Successive mutations of a nanobody against an Algoriphagus thermonuclease family protein

The target was a thermonuclease family protein from Algoriphagus, possibly a single domain of it, with this sequence: MKRTVLILFFFGLSFYSYSQERHGPYKISKFVDGDTFWIKGENGKAIKIRLTGVDTPEVEWKGLTSEEPFGKEASEFVKKFLKGKKVLLEYDIQRYDRFGRTLAYVYLEDSAFLNAHLLEVGLAQVATFPPNVKYVELFTEIQKKAREEGIGMWR

The starting binder was a nanobody (VHH), numbered here sequentially along its chain: QVQLQESGGGLVQAGGSLRLSCAASGYTSSISSMGWYRQAPGKEREFVAAIFPIDYTRYADSVKGRFTISRDNAKNTVYLQMNSLKPEDTAVYYCAALSIPRGVKRYWGQGTQVTVSS

A model of the two together, with the target as the first chain:
């Protein structure tokens, strides 16, 4: 008695896998501020990371009046987020800025997305510089929600 | 798809306390943050409190110092401890969750009534 086996295609398991080559994991060697930190790269070389696609407030915002300095709050958020963690880096088209910082999308090993979460809590703004546009649509949507709800700097 | 179920609402005298709970079910691994909103009769829904990744919290100015948000990740449940309640806190309280898969999706509970009598 022959049994016919139907091979069902996995529908809905095939998600769009944009090139998500993630490099690491790397240890954090030095915290700087809300969008900048150092990692211990390959061969123990220190590498300065700048978060791609987002911009955190500086500790002191010239020309703006605020009762709550969000630059300090952004720095504390990132420090707590990274504490005791290793990071994975995803690059966009342009790897380095004019200061030689490595431009990266930053994840924890559990896939928590640092760049996105800063926007979610209203501690960063979308900052898109072509050709690095991979997540501009996602980041814009997250910022829109934070703004509509008056979260963080959008109060 | 995420479902949210609130509990813990009711009638309480001014100065009293209540604890709201919101249990999330369904596709909970996609939830990034959870929070509470409230709507008084004749008013727009307003933000009350939220808890974000790494237990980062936010509060509306009107509840700061009186309300505390917390969560139990093992139970996918968020809590709102409401102390020193005032008649102005009377509203339907809604649980909300924000999911960040591909695209941004917000989910709402059905709401639970909180009534503070003077």
């Amino acid at each position: 008695m022959k049994r016919t086996v139907l091979i069902l295609f996995f529908f809905g398991l095939s998600f769009y896998s944009y090139s998500q080559e993630r490099h690491g994991p790397y240890k954090i060697s030095k915290f700087v501020d809300g969008d900048t930190f150092w990692i211990k790269g390959e061969n123990g070389k220190a590498i300065k990371i700048r978060l791609t696609g987002v911009d955190t407030p500086e500790v002191e915002w010239k020309g703006l009046t605020s009762e709550e300095p969000f630059g300090k709050e952004a720095s504390e958020f990132v420090k707590k987020f990274l504490k005791g963690k290793k990071v994975l880096l995803e690059y966009d088209i342009q790897r380095y800025d004019r200061f030689g910082r490595t431009l990266a999308y930053v994840y924890l090993e559990d896939s928590a997305f640092l760049n996105a979460h800063l926007l979610e809590v209203g501690l960063a703004q979308v900052a898109t510089f072509p050709p690095n546009v991979k997540y501009v649509e996602l980041f814009t949507e997250i910022q829109k929600k934070a703004r509509e709800e008056g979260i963080g700097m959008w109060r | 798809q995420v479902q949210l179920q609130e509990s813990g609402g009711g009638l309480v005298q001014a100065g009293g306390s209540l604890r709201l709970s919101c249990a999330a079910s369904g596709y909970t691994s996609s939830i990034s943050s959870m929070g509470w909103y409230r709507q008084a009769p004749g008013k727009e829904r307003e933000f009350v409190a939220a808890i974000f990744p790494i237990d980062y919290t936010r509060y509306a100015d009107s509840v700061k110092g009186r309300f505390t948000i917390s969560r139990d990740n093992a139970k996918n449940t968020v809590y709102l401890q409401m102390n020193s309640l005032k008649p102005e806190d009377t509203a339907v309280y809604y649980c909300a969750a924000l999911s960040i898969p591909r695209g941004v999706k917000r989910y709402w509970g059905q709401g639970t009534q909180v009534t503070v009598s003077s």

All structures and binding effects described here are computed estimates that await experimental confirmation.

The first step was F52->T in the binder's CDR2, where the phenylalanine rested against target residues E120, V121 and I151. Predicted binding dropped sharply, and the variant could not be placed reliably on the target. Threonine was probably too small to cover the largely nonpolar patch beneath the ring.

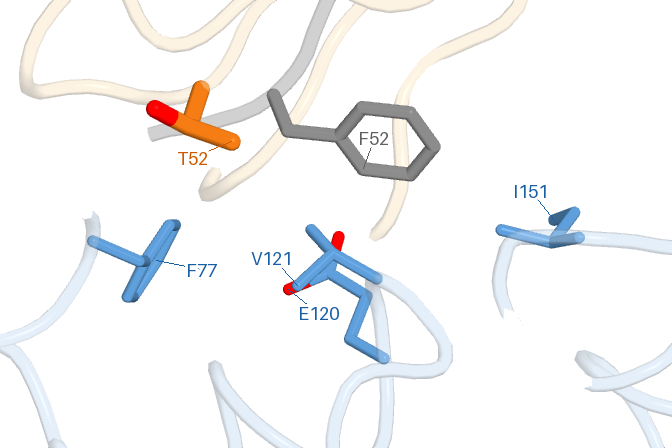
F52->T beside target F77, E120, V121 and I151, with the old side chain in gray, the new one in orange and target residues in blue. Each close-up shows one of several predicted models, with close polar atoms joined by dashes; the discussion ignores those that don't recur across predictions.

Again from the starting sequence, I54->D replaced a CDR2 residue that lay against target F77, K80 and F81 and made a backbone hydrogen bond to K80. The sequence containing it was predicted to bind far more loosely. No dependable binding mode emerged. Although aspartate could in principle pair with K80, burying a charge beside two aromatic rings was probably too costly.

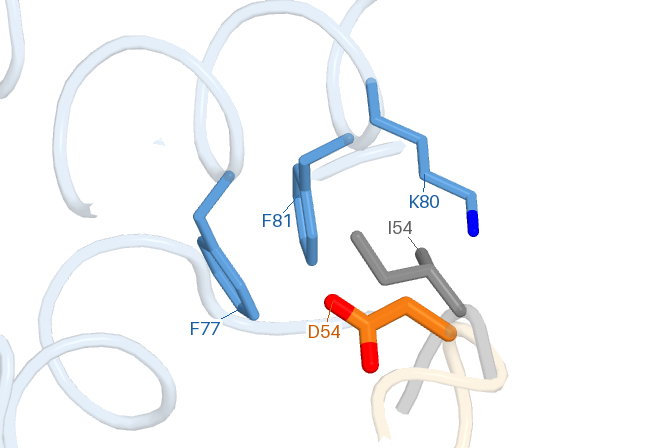
I54->D laid onto the earlier design's pose, with target F77, K80 and F81.

In CDR3, L98->K exchanged a leucine that leaned on target E120. Modelled affinity afterwards stood far below that of the working design, and the complex became uncertain. Lysine might seem a natural partner for glutamate, but the result suggested that this position needed nonpolar packing more than an opposite charge.

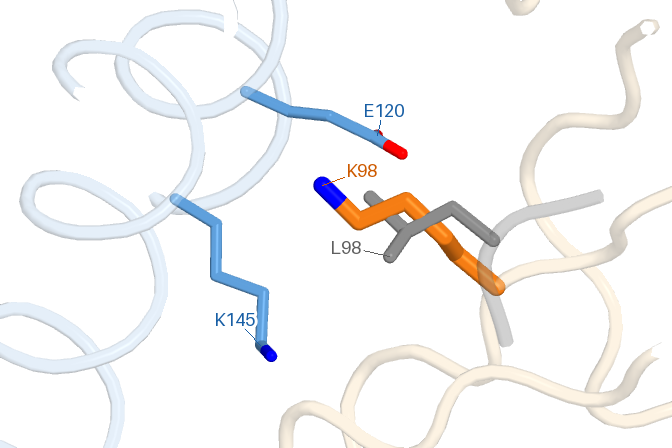
L98->K with target E120 and K145.

The next step, F52->W, returned to the ring that covered target E120, V121 and I151. The substitution greatly reduced predicted affinity and left no credible arrangement of the two proteins. Since both threonine and the larger tryptophan fared poorly, the site appeared to fit phenylalanine closely.

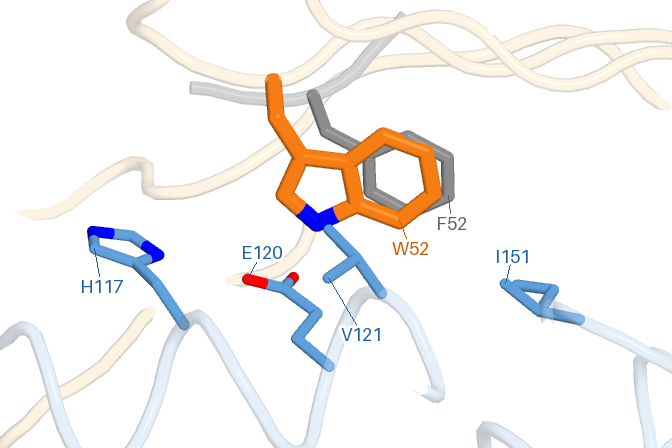
F52->W with target H117, E120, V121 and I151.

S32->N altered a CDR1 serine that hydrogen-bonded to target H117 and E120. The result was likely a much poorer binder than the working design, with no well-defined orientation. Asparagine can also form hydrogen bonds, but its longer side chain may not have fitted the space.

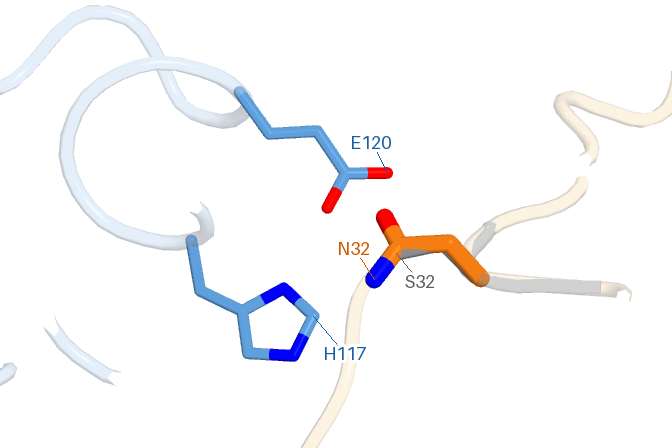
S32->N laid onto the earlier design's pose, with target H117 and E120.

I100->H was then tried in CDR3, where isoleucine sat against target E120 and I142. Computed binding fell steeply, and no trustworthy complex was obtained. A flat, polar imidazole was presumably a poor substitute for a branched hydrocarbon next to I142.

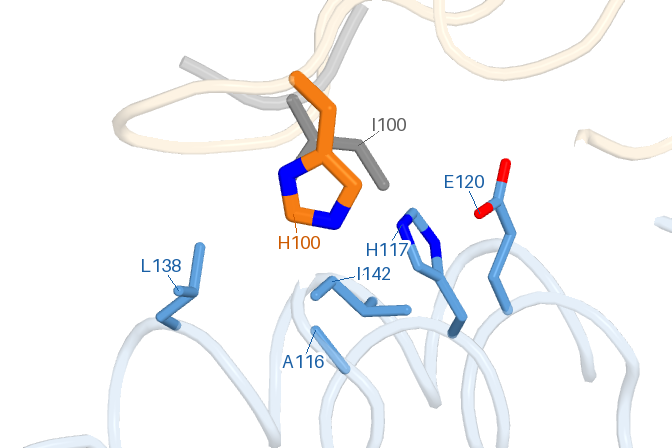
I100->H laid onto the earlier design's pose, with target A116, H117, E120, L138 and I142.

S32->A removed the hydroxyl from the serine bonded to target H117 and E120. This sequence was expected to bind more loosely, though the penalty was smaller than with asparagine. Alanine only grazed the two residues, and binder F47 lost its contact with target I151. The comparison suggested that the hydrogen bonds were useful, but that losing them cost less than adding bulk.

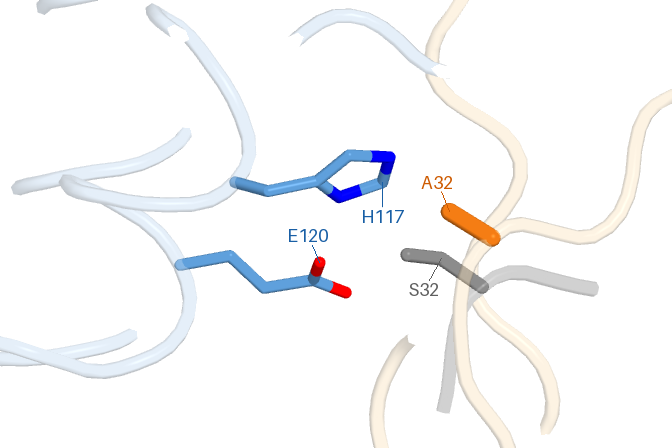
S32->A with target H117 and E120.

G103->T changed a CDR3 glycine that only brushed target L138 and E141. Predicted affinity then stood above that of the working design, and the mutation was carried forward. The threonine made no persistent contact with the target, so the contacts did not explain the gain. Replacing a flexible glycine may have steadied the loop.

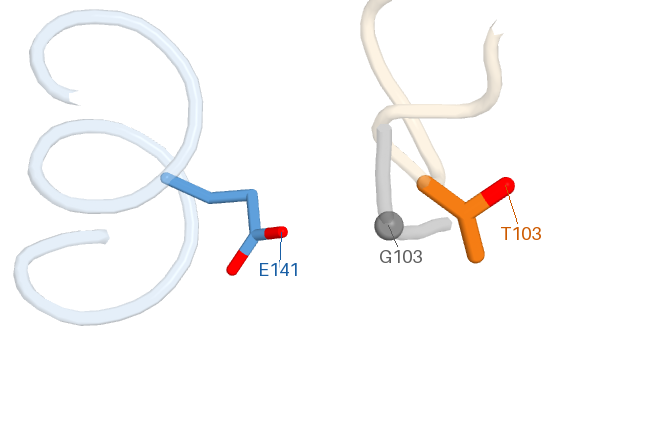
G103->T with target E141.

The following step combined S32->R, at the serine bonded to target H117 and E120, with P53->Q, at a CDR2 proline lying on H117. Together they greatly reduced modelled affinity, and the binder's placement became unreliable. Crowding at position 32 would agree with the asparagine result, but the two effects could not be separated.

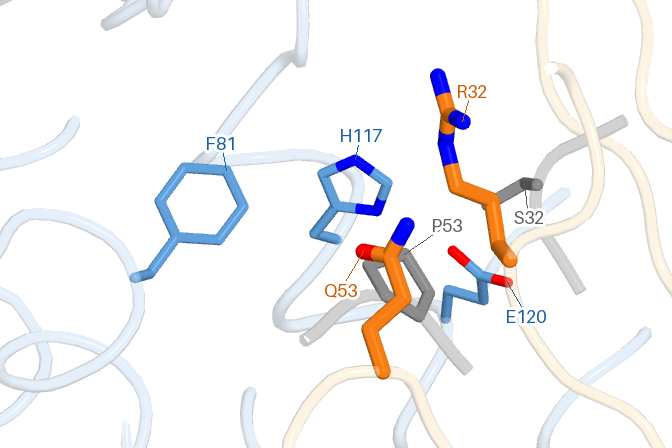
S32->R and P53->Q with target F81, H117 and E120.

P53->I and R58->S were next introduced together in CDR2. The proline rested on target H117, while the arginine formed a salt bridge with target E73 but also lay near the like charge of target R155. This variant was likely a better binder, and it became the working design. I53 retained the H117 contact and also reached target F81, whereas S58 merely skimmed target I151 and G152. Binder S32 lost its hydrogen bond to H117. Added nonpolar packing, relief of repulsion, or both may have outweighed that loss and the missing salt bridge, but neither mutation was tested alone.

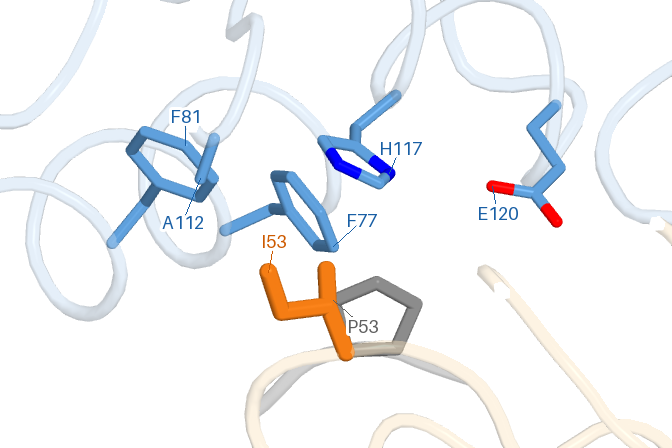
P53->I with target F77, F81, A112, H117 and E120.

P101->L was tried at a CDR3 proline that had no lasting contact with the target. Computed binding rose, and the leucine was kept. It made only glancing contact with target L138, while binder R106 came near the like charge of target K145. These contacts hardly accounted for the gain, which may have reflected a change in loop shape.

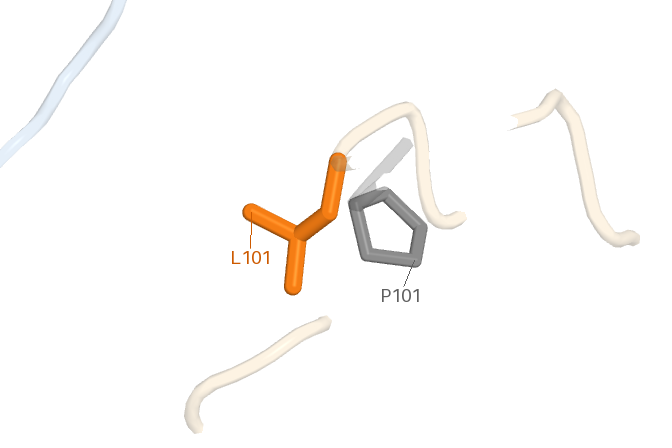
P101->L, with no target residue close enough to be drawn.

F52->H placed another ring at the position covering target E120, V121 and I151. The sequence containing it was predicted to bind much more loosely. Histidine lay against target F77, F81, H117 and V121 and hydrogen-bonded to H117, but it gave up E120 and I151, and binder I53 lost F81. The new bond apparently could not repay the disturbed packing. Like threonine and tryptophan, histidine seemed unable to reproduce the fit of phenylalanine.

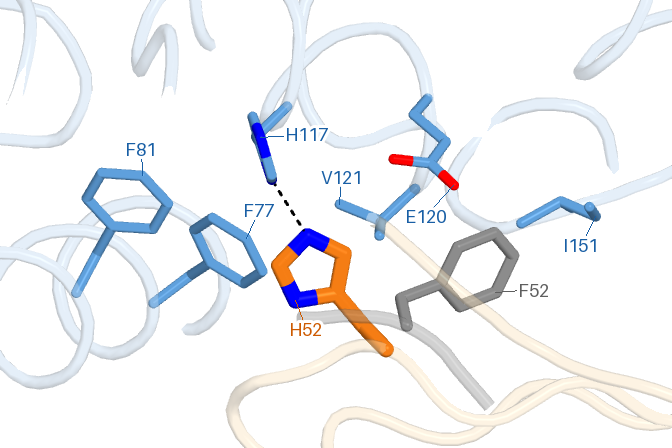
F52->H with target F77, F81, H117, E120, V121 and I151.

S33->R replaced a CDR1 serine that hydrogen-bonded to target E120. Expected affinity afterwards stood below that of the working design. Arginine lay along E120 and formed a salt bridge with target E149, but the hydrogen bond disappeared, as did the contact between binder L98 and E120. The new ion pair was probably worth less than the close interactions it displaced.

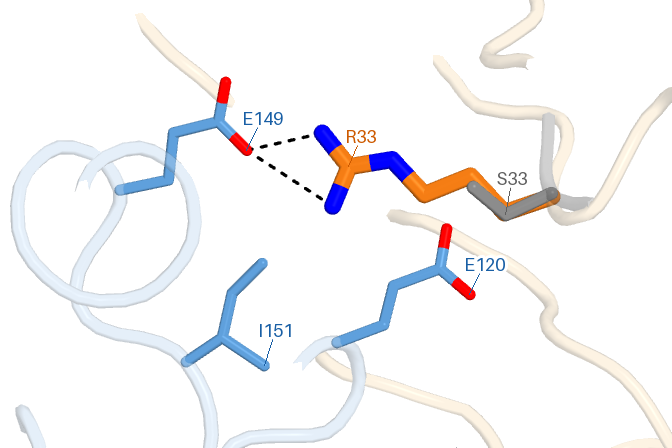
S33->R with target E120, E149 and I151.

R102->T and V104->H were made together in CDR3. The arginine scarcely met target L138, whereas the valine nestled against target E141, I142 and K145 and made a backbone hydrogen bond to E141. The pair markedly reduced predicted affinity. T102 had no stable target contact, and H104 rested only on L138. Loss of the valine's interactions was the more plausible cause, although a contribution from R102->T could not be excluded.

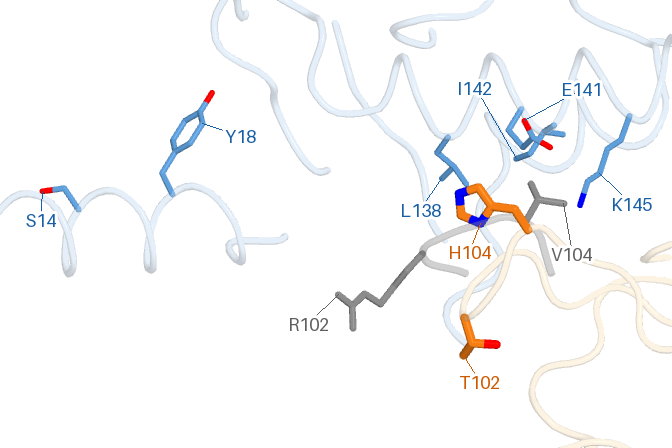
R102->T and V104->H with target L138, E141, I142 and K145.

S32->I changed the serine that now hydrogen-bonded only to target E120. It gave what was likely a far poorer binder, for which no convincing complex was found. Isoleucine added bulk and removed the hydroxyl, consistent with a cramped polar site that tolerated alanine better than any larger residue tried.

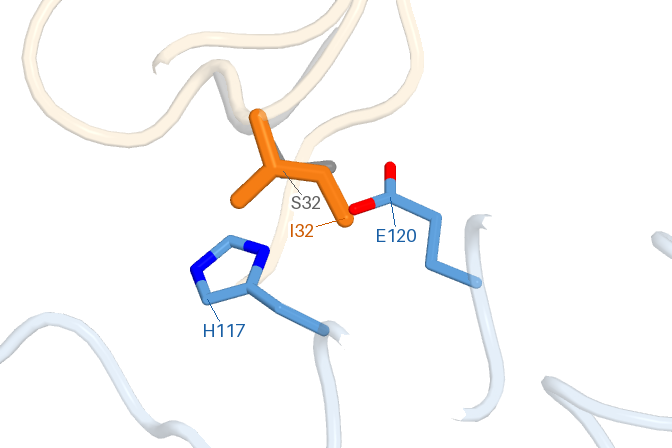
S32->I laid onto the earlier design's pose, with target H117 and E120.

The best design overall therefore carried P53->I, R58->S, P101->L and G103->T. It had a confidently modelled interface and was predicted to bind far better than the starting nanobody.

Its sequence was: QVQLQESGGGLVQAGGSLRLSCAASGYTSSISSMGWYRQAPGKEREFVAAIFIIDYTSYADSVKGRFTISRDNAKNTVYLQMNSLKPEDTAVYYCAALSILRTVKRYWGQGTQVTVSS

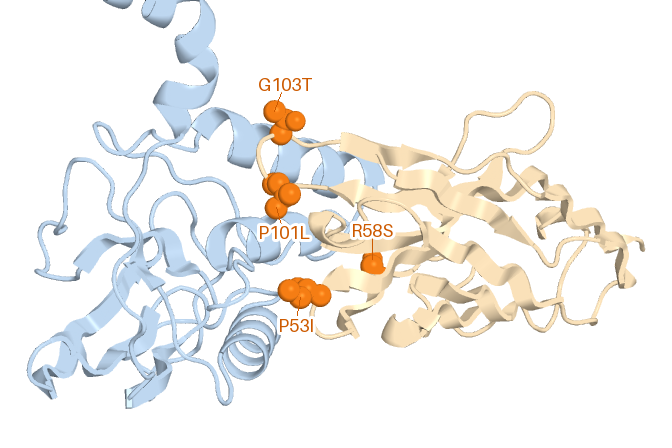
The whole final complex, with the target in pale blue, the binder in pale orange and the side chains that differ from the start as orange spheres.

Taken together, the predictions favored closely fitted nonpolar side chains over a largely helical target surface. In the binder's CDR2, this meant F52 on target E120, V121 and I151, and I54 on target F77, K80 and F81, with I53 accommodated against target F81 and H117. In CDR3, it meant L98 and I100 around target E120, and probably V104 against target E141, I142 and K145. Target E120 was also best served by small hydrogen-bonding serines at binder positions 32 and 33. Binder Y56 bonded to target E73, and binder Y37 and R106 engaged target E149, although these three were never varied.

The predictions disfavored charged or polar replacements at the nonpolar anchors, a change of ring at position 52, and enlargement of either serine, even where a new hydrogen bond or salt bridge formed. The room for predicted improvement lay at binder positions 101 and 103, at the margin of the interface, and in the paired change at 53 and 58.